The target is an HPt domain-containing protein from leotiomyceta.

Target sequence: MSIPGAEDQIDPATFEQILEMDEDEVEREFSKSIVYDFFGQADQTFKKMDKELEKKEGKYLKELSELGHFLKGSSATLGLTKVKDSCEKIQHYGQLKDDAGTKDITEDKAQENLAKIIKQAKTEFTDVKEILKEFYQDKGDDEEEEEEEAPAAAAAAKA

Starting minibinder sequence: QFEFSPIFEAIAERFIEWIKRRLKGGEAREYIERFLEMMEEIKQIDDDDQRVKDLNKAIKEIREAVKAAQ

Here is the predicted structure of the unmutated complex.
Amino acid sequence: MSIPGAEDQIDPATFEQILEMDEDEVEREFSKSIVYDFFGQADQTFKKMDKELEKKEGKYLKELSELGHFLKGSSATLGLTKVKDSCEKIQHYGQLKDDAGTKDITEDKAQENLAKIIKQAKTEFTDVKEILKEFYQDKGDDEEEEEEEAPAAAAAAKA
Amino acid sequence: QFEFSPIFEAIAERFIEWIKRRLKGGEAREYIERFLEMMEEIKQIDDDDQRVKDLNKAIKEIREAVKAAQ
Repeated sequence: MSIPGAEDQIDPATFEQILEMDEDEVEREFSKSIVYDFFGQADQTFKKMDKELEKKEGKYLKELSELGHFLKGSSATLGLTKVKDSCEKIQHYGQLKDDAGTKDITEDKAQENLAKIIKQAKTEFTDVKEILKEFYQDKGDDEEEEEEEAPAAAAAAKA
Repeated sequence: QFEFSPIFEAIAERFIEWIKRRLKGGEAREYIERFLEMMEEIKQIDDDDQRVKDLNKAIKEIREAVKAAQ
């Protein structure tokens, strides 16, 4: 309702309840603060996931499961259904379980599945982040979020 | 061993503040106690999806009751 066309990415019942806690429907300080806190948490969590899956040291699968569980809880609370579902799979694969969390899978299969699902979750996160940024009318200084290492170097090279 | 999301906790805390701003002390206390009892039950749920559903239901139920009392 509040965000037409996004009902398959953002559960309206959950998200509108958060919006109703705002004292001012123009500023929306509470809901915006919560949503933007989530953006920062998700960015950091995905970076941690990448590092764990690349290094594969120690109990990295347990760490990936805990990171997935953390982001699942946060995304579920905001009604971000696709991100939540993908994080649930991250949690299950880190436990050496299949999609549903019921049957065992091998470590090799878990690594393969984690690489794919983390990429999918990042895409789903980026998509819903853009929807929410547009909803809060906070235009796009995050267009280059996937190129965070390159911008300064590219600018220096051209100078 | 689940850790509650910072987002989940922030929403619950803000809802308590929402109640306090709308009702006088004795009435606010009654609704806050009801919500906290619901939260204790919600914290016992293992399934994150079910916990979120129950939080949303608890907030909606109490919010509607508070609005009716105003």

All structures and outcomes described here were computed, and none was measured.

## Variant 1: P6A, W18R, N56Y

The binder carrying P6A, W18R and N56Y was predicted to bind more strongly than the starting design. In helix 1, A6 kept proline's contact with target F70. W18 had only grazed target E23, whereas R18 formed a salt bridge with it and hydrogen-bonded to the target's M21 backbone. In helix 3, Y56 gave up asparagine's hydrogen bonds to target T14 and Q17, but still lay against Q17 and reached the T77 backbone with a hydrogen bond. The longer reach of arginine and tyrosine may have helped. All three mutations were carried forward, making this the current lead.

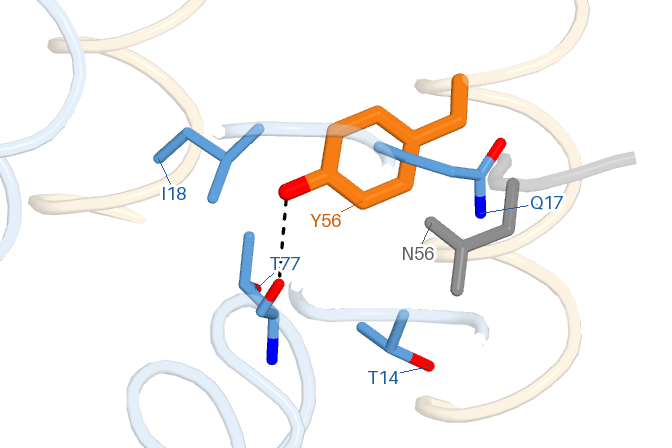
Binder N56Y beside target T14, Q17, I18 and T77, with the old side chain gray, the new one orange and target residues blue. In every panel, a dashed line is a polar contact in that particular model; only those that persist from model to model count as bonds in the text.

## Variant 2: Q1E, F2Y, R63K

Together, Q1E, F2Y and R63K were expected to leave the complex about as stable as before. Neither residue at binder position 1 engaged the target, and Y2 lost the contact F2 had made with target F70. In helix 3, K63 hydrogen-bonded to the backbone of target E20, which R63 had only brushed. These changes were either minor or offset each other, and none was kept.

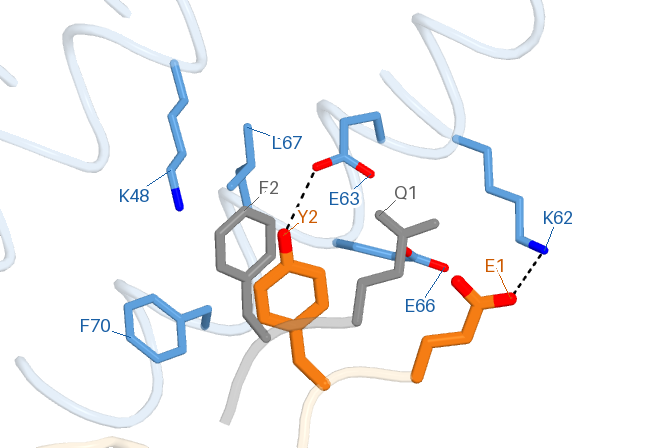
Binder F2Y and Q1E, with target residues including E66, L67 and F70.

## Variant 3: A6H, A10R

The binder bearing A6H and A10R performed like the current lead in the predictions. H6 traded contact with target F70 for a hydrogen bond to D37. Where A10 had scarcely reached target I34, R10 rested on it, hydrogen-bonded to S33 and paired with D37. However, binder I7 and I11 lost packing against target S74 and I34, respectively, which may have cancelled the polar gains. The lead stayed unchanged.

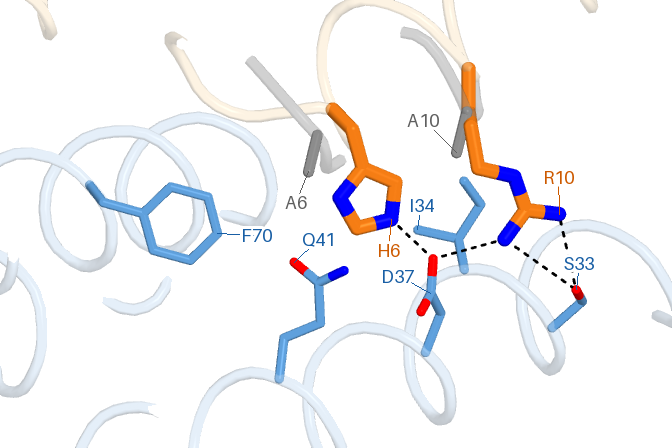
Binder A6H and A10R near target S33, I34, D37, Q41 and F70.

## Variant 4: F2R, F4L, D49K

Swapping in F2R, F4L and D49K produced a much weaker predicted binder. Both phenylalanines in the binder's N-terminal loop had lain against target F70, and neither replacement held a steady contact. D49K removed a salt bridge to target K84, putting a positive charge in place of a negative one. The binder also shifted its pose. Lost aromatic packing and the charge reversal were both plausible causes, and the variant was discarded.

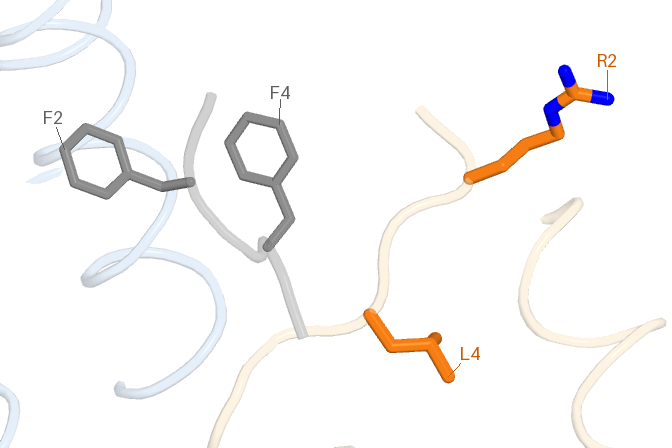
Binder F2R and F4L, with the old binder laid onto the new pose and no target residue near enough to draw.

## Variant 5: F2I, R18V

The pair F2I and R18V left modelled binding roughly where it was. Binder I2 lost touch with target F70, again suggesting that F2 was dispensable. V18 gave up arginine's bonds to target E23 and the M21 backbone and settled against F30 instead. That hydrophobic contact may have compensated, so a salt bridge did not appear to be the only option here. Neither mutation was retained.

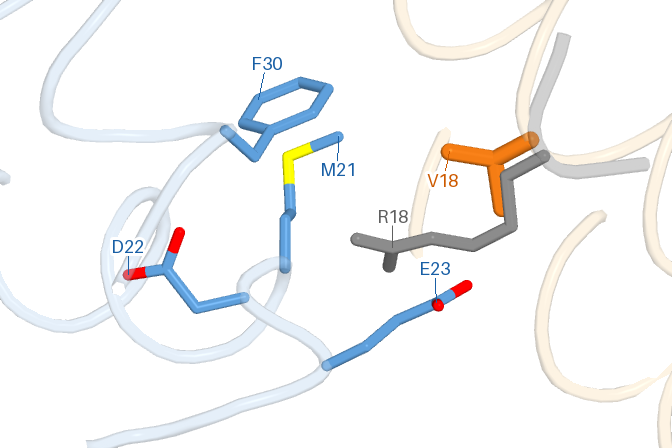
Binder R18V among target M21, D22, E23 and F30.

## Variant 6: D48E

D48E was a predicted upgrade to binding. Both acids at this helix 3 position formed a salt bridge with target K72, so the new contacts lay elsewhere: binder S5 packed against target G73 and S74 and hydrogen-bonded to T77. Glutamate's extra methylene may have let the binder seat its N-terminal loop better while keeping the charge pair. This variant became the current lead.

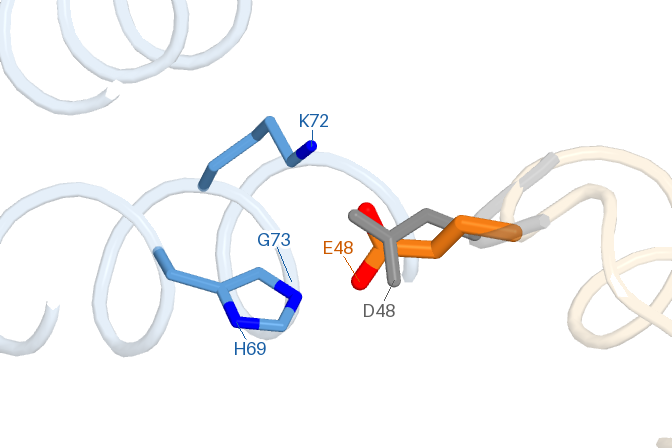
Binder D48E beside target H69, K72 and G73.

## Variant 7: F8N, R14K, D49W

The variant with F8N, R14K and D49W was predicted to bind far more weakly than the current lead. Binder N8 gained a hydrogen bond to target T77, which F8 had hardly touched. K14 stayed against target F30, S33 and I34 but lacked arginine's salt bridge to D37. W49 replaced the salt bridge to target K84 with packing on A76 and K84, and the backbone of binder I7 lost its hydrogen bond to target S74. Removing F8 might also have loosened the binder's own core. No single cause could be identified, and all three mutations were dropped.

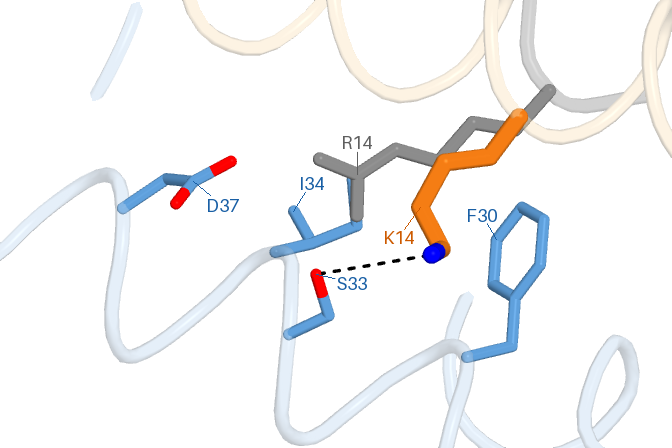
Binder R14K with target F30, S33, I34 and D37.

## Variant 8: V52I, I59L

V52I and I59L together were expected to strengthen the complex. Both helix 3 positions kept their partners, with I52 on target A76 and T77 and L59 on target M21. Binder F15 gained contact with target F30, and binder R63 with M21. Meanwhile, binder I11 left M21, and the salt bridges from binder E48 and D49 disappeared. A better hydrophobic fit seemed to outweigh those losses. The current lead now included both mutations.

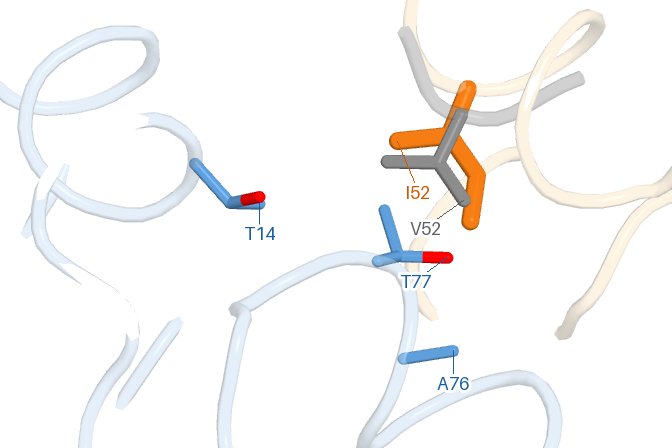
Binder V52I near target T14, A76 and T77.

## Variant 9: I11E, F15L

In the predictions, the binder bearing I11E and F15L badly underperformed the current lead. I11 had nestled among target I18, F30 and I34. E11 still touched I34 and hydrogen-bonded to S33, but brought its negative charge close to target D37. L15 lost phenylalanine's hold on target M21 and F30, and the pose shifted. Adding an acid while trimming a large nonpolar side chain probably suited this hydrophobic patch poorly. The variant was set aside.

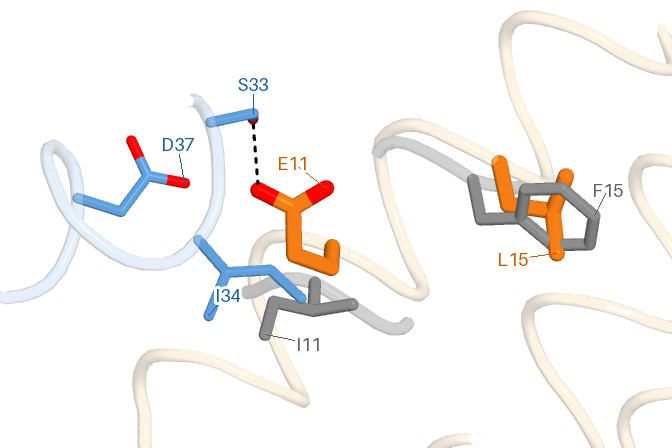
Binder I11E and F15L with target S33, I34 and D37, the old binder laid onto the new pose.

## Variant 10: R14K

With R14K alone, the binder was predicted to bind much like the current lead. Lysine kept the packing on target F30 and S33, added I34, and exchanged arginine's bonds to S33 and D37 for a salt bridge to E29. Either long, basic side chain could apparently cover the patch and find an acid. This made R14K an unlikely sole cause of the drop in variant 7. The lead kept R14.

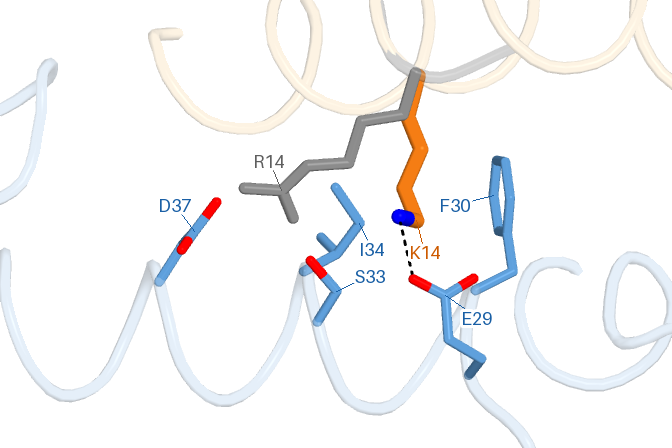
Binder R14K among target E29, F30, S33, I34 and D37.

## Variant 11: E48N

E48N worsened computed binding. By this stage binder E48 only skimmed target K72, G73 and A76, and N48 merely grazed A76, so direct contacts explained little. Farther away, the hydrogen bonds from binder S5 to target T77 and from the binder's I7 backbone to target S74 were lost. As in variant 6, glutamate seemed to help seat this region better than a shorter side chain did. E48 was retained.

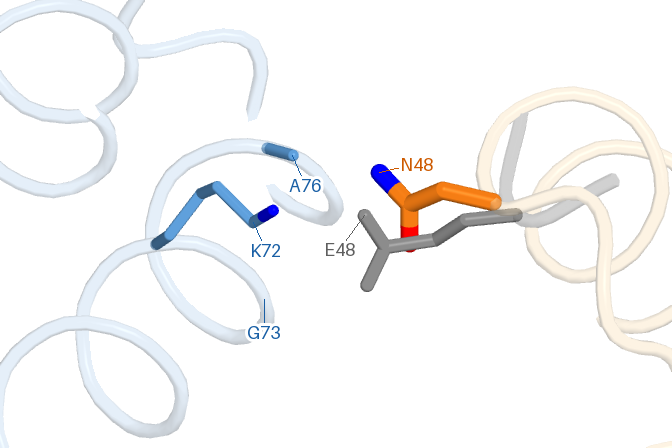
Binder E48N near target K72, G73 and A76.

## Variant 12: S5H, R18Y, K60I

The combination of S5H, R18Y and K60I was a predicted downgrade. H5 lost serine's contact with target G73 and hydrogen bond to T77, while binder I7 lost packing on target D37 and F38 and its backbone bond to S74. Y18 touched target E23 without arginine's salt bridge or its bond to the M21 backbone. Binder position 60 was marginal before and after. Histidine may have been too bulky for the loop's close approach, though its effect was not isolated. Nothing was carried forward.

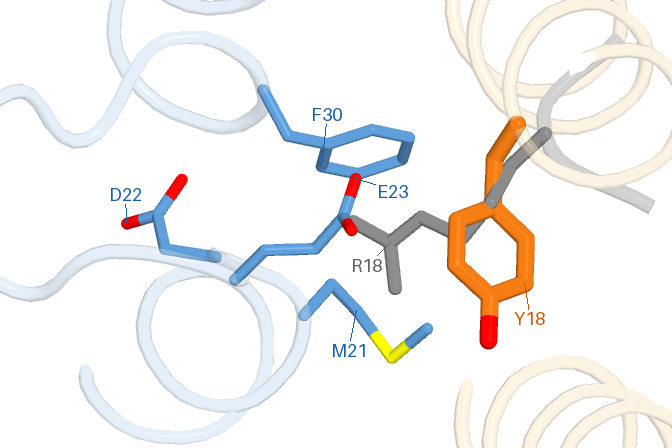
Binder R18Y beside target M21, D22, E23 and F30.

## Variant 13: I11V

The I11V variant showed predicted binding on par with the current lead. Valine, one carbon smaller, no longer reached target I18 but still sat against F30 and I34. Nonpolar contact with those two residues appeared sufficient at this position. The lead kept I11.

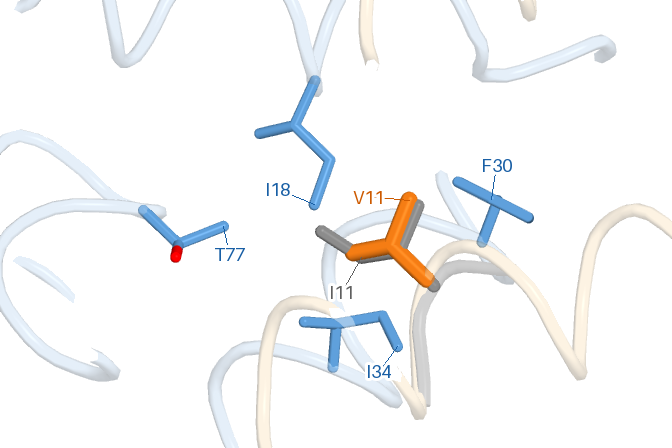
Binder I11V with target I18, F30, I34 and T77.

## Variant 14: I11L, F15L, K60V

I11L, F15L and K60V were together expected to weaken the complex. Binder L11 held target F30 and I34 and lost I18, just as the tolerated valine had. V60, like K60, hardly met the target. L15, however, only brushed target M21 and F30, where F15 had packed against both. The missing ring was therefore the likeliest cause, consistent with variant 9, although F15L was never tested alone. The lead was unchanged.

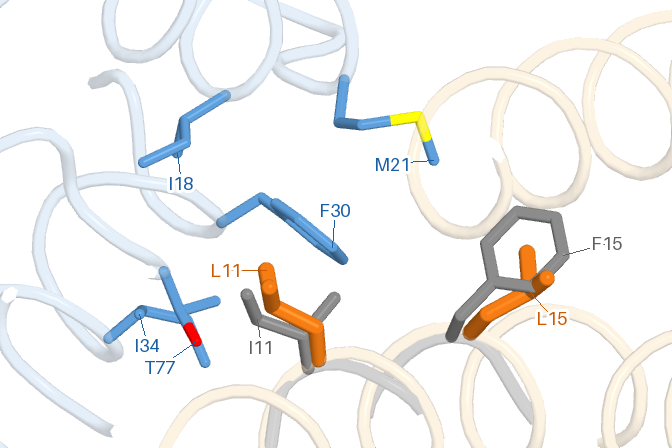
Binder I11L and F15L among target I18, M21, F30, I34 and T77.

## Variant 15: Y56L

The binder bearing Y56L fell far below the current lead in predicted binding. Y56 had lain against target Q17 and I18 while hydrogen-bonding to the T77 backbone. Leucine touched T14 and Q17, but lost I18 and had no hydroxyl to offer. Binder I11 and F15 also lost contact with target I18 and F30, respectively. Tyrosine's long ring and polar tip seemed to brace the wider interface, and Y56 stayed.

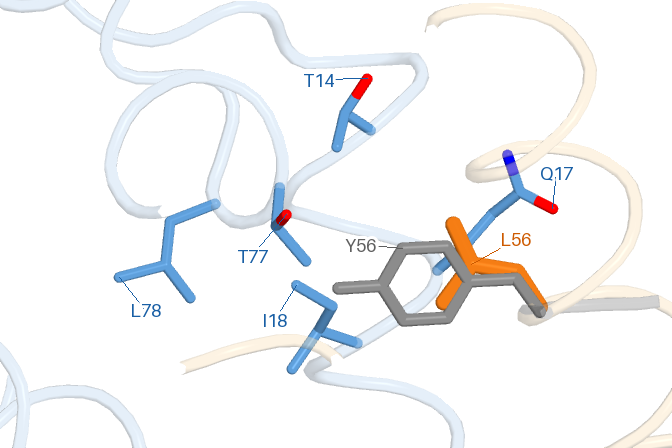
Binder Y56L near target T14, Q17, I18, T77 and L78.

## Variant 16: R14I, R18Y

Introducing R14I and R18Y gave a far weaker binder in the predictions. Binder I14 packed on target F30, S33 and I34 but could not bond to S33 or D37. Y18 again lost the links to the target's E23 charge and M21 backbone, and binder S5 came away from target G73 and T77. Earlier variants had tolerated replacing either arginine while a basic residue remained at both or one of these sites, so removing both charges beside acidic target residues may have been too much. Neither mutation was kept.

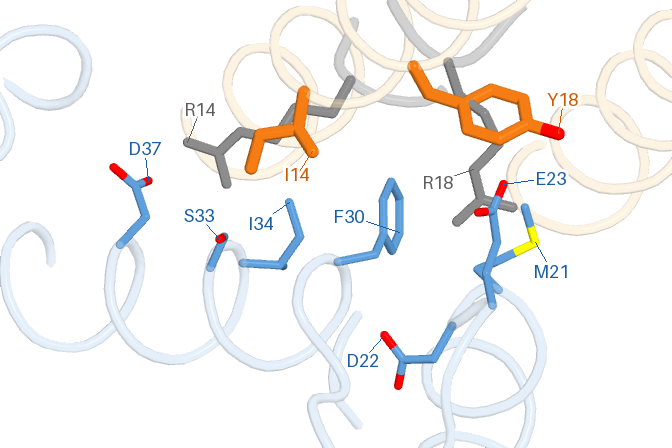
Binder R14I and R18Y with target M21, E23, F30, S33, I34 and D37.

## The final design and what the target wants

The best design was variant 8, which carried P6A, W18R, D48E, V52I, N56Y and I59L. It had a confidently modelled interface and was predicted to bind far better than the starting design.

Final sequence: QFEFSAIFEAIAERFIERIKRRLKGGEAREYIERFLEMMEEIKQIDDEDQRIKDLYKALKEIREAVKAAQ

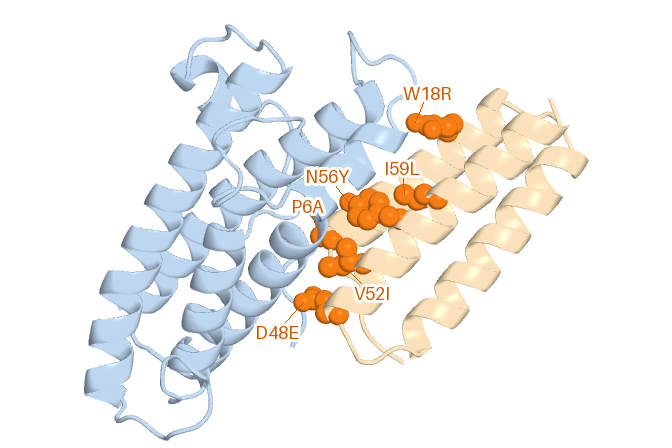
The final complex, with the target pale blue, the binder pale orange and side chains that differ from the start as orange spheres.

The predictions favored a hydrophobic center. In binder helix 1, this meant I7 against target I34, F38 and L78, isoleucine or valine at position 11 against F30 and I34, and phenylalanine at 15 against M21 and F30. In helix 3, they favored I52 on target A76 and T77 together with L59 on M21. The clearest single preference was binder Y56, spanning from target Q17 and I18 to the T77 backbone.

Around that center, the predictions favored arginine or lysine at binder position 14, basic residues such as R18 and R22 facing target E23, a small hydrogen-bonding residue at position 5, and glutamate at 48. Extra polar contacts alone did not ensure a gain. The changes to avoid were leucine at binder position 56 and asparagine at 48 and, on less direct evidence from combined mutations, an acid at 11, a smaller residue at 15, bulk at 5, or the loss of both positive charges at 14 and 18.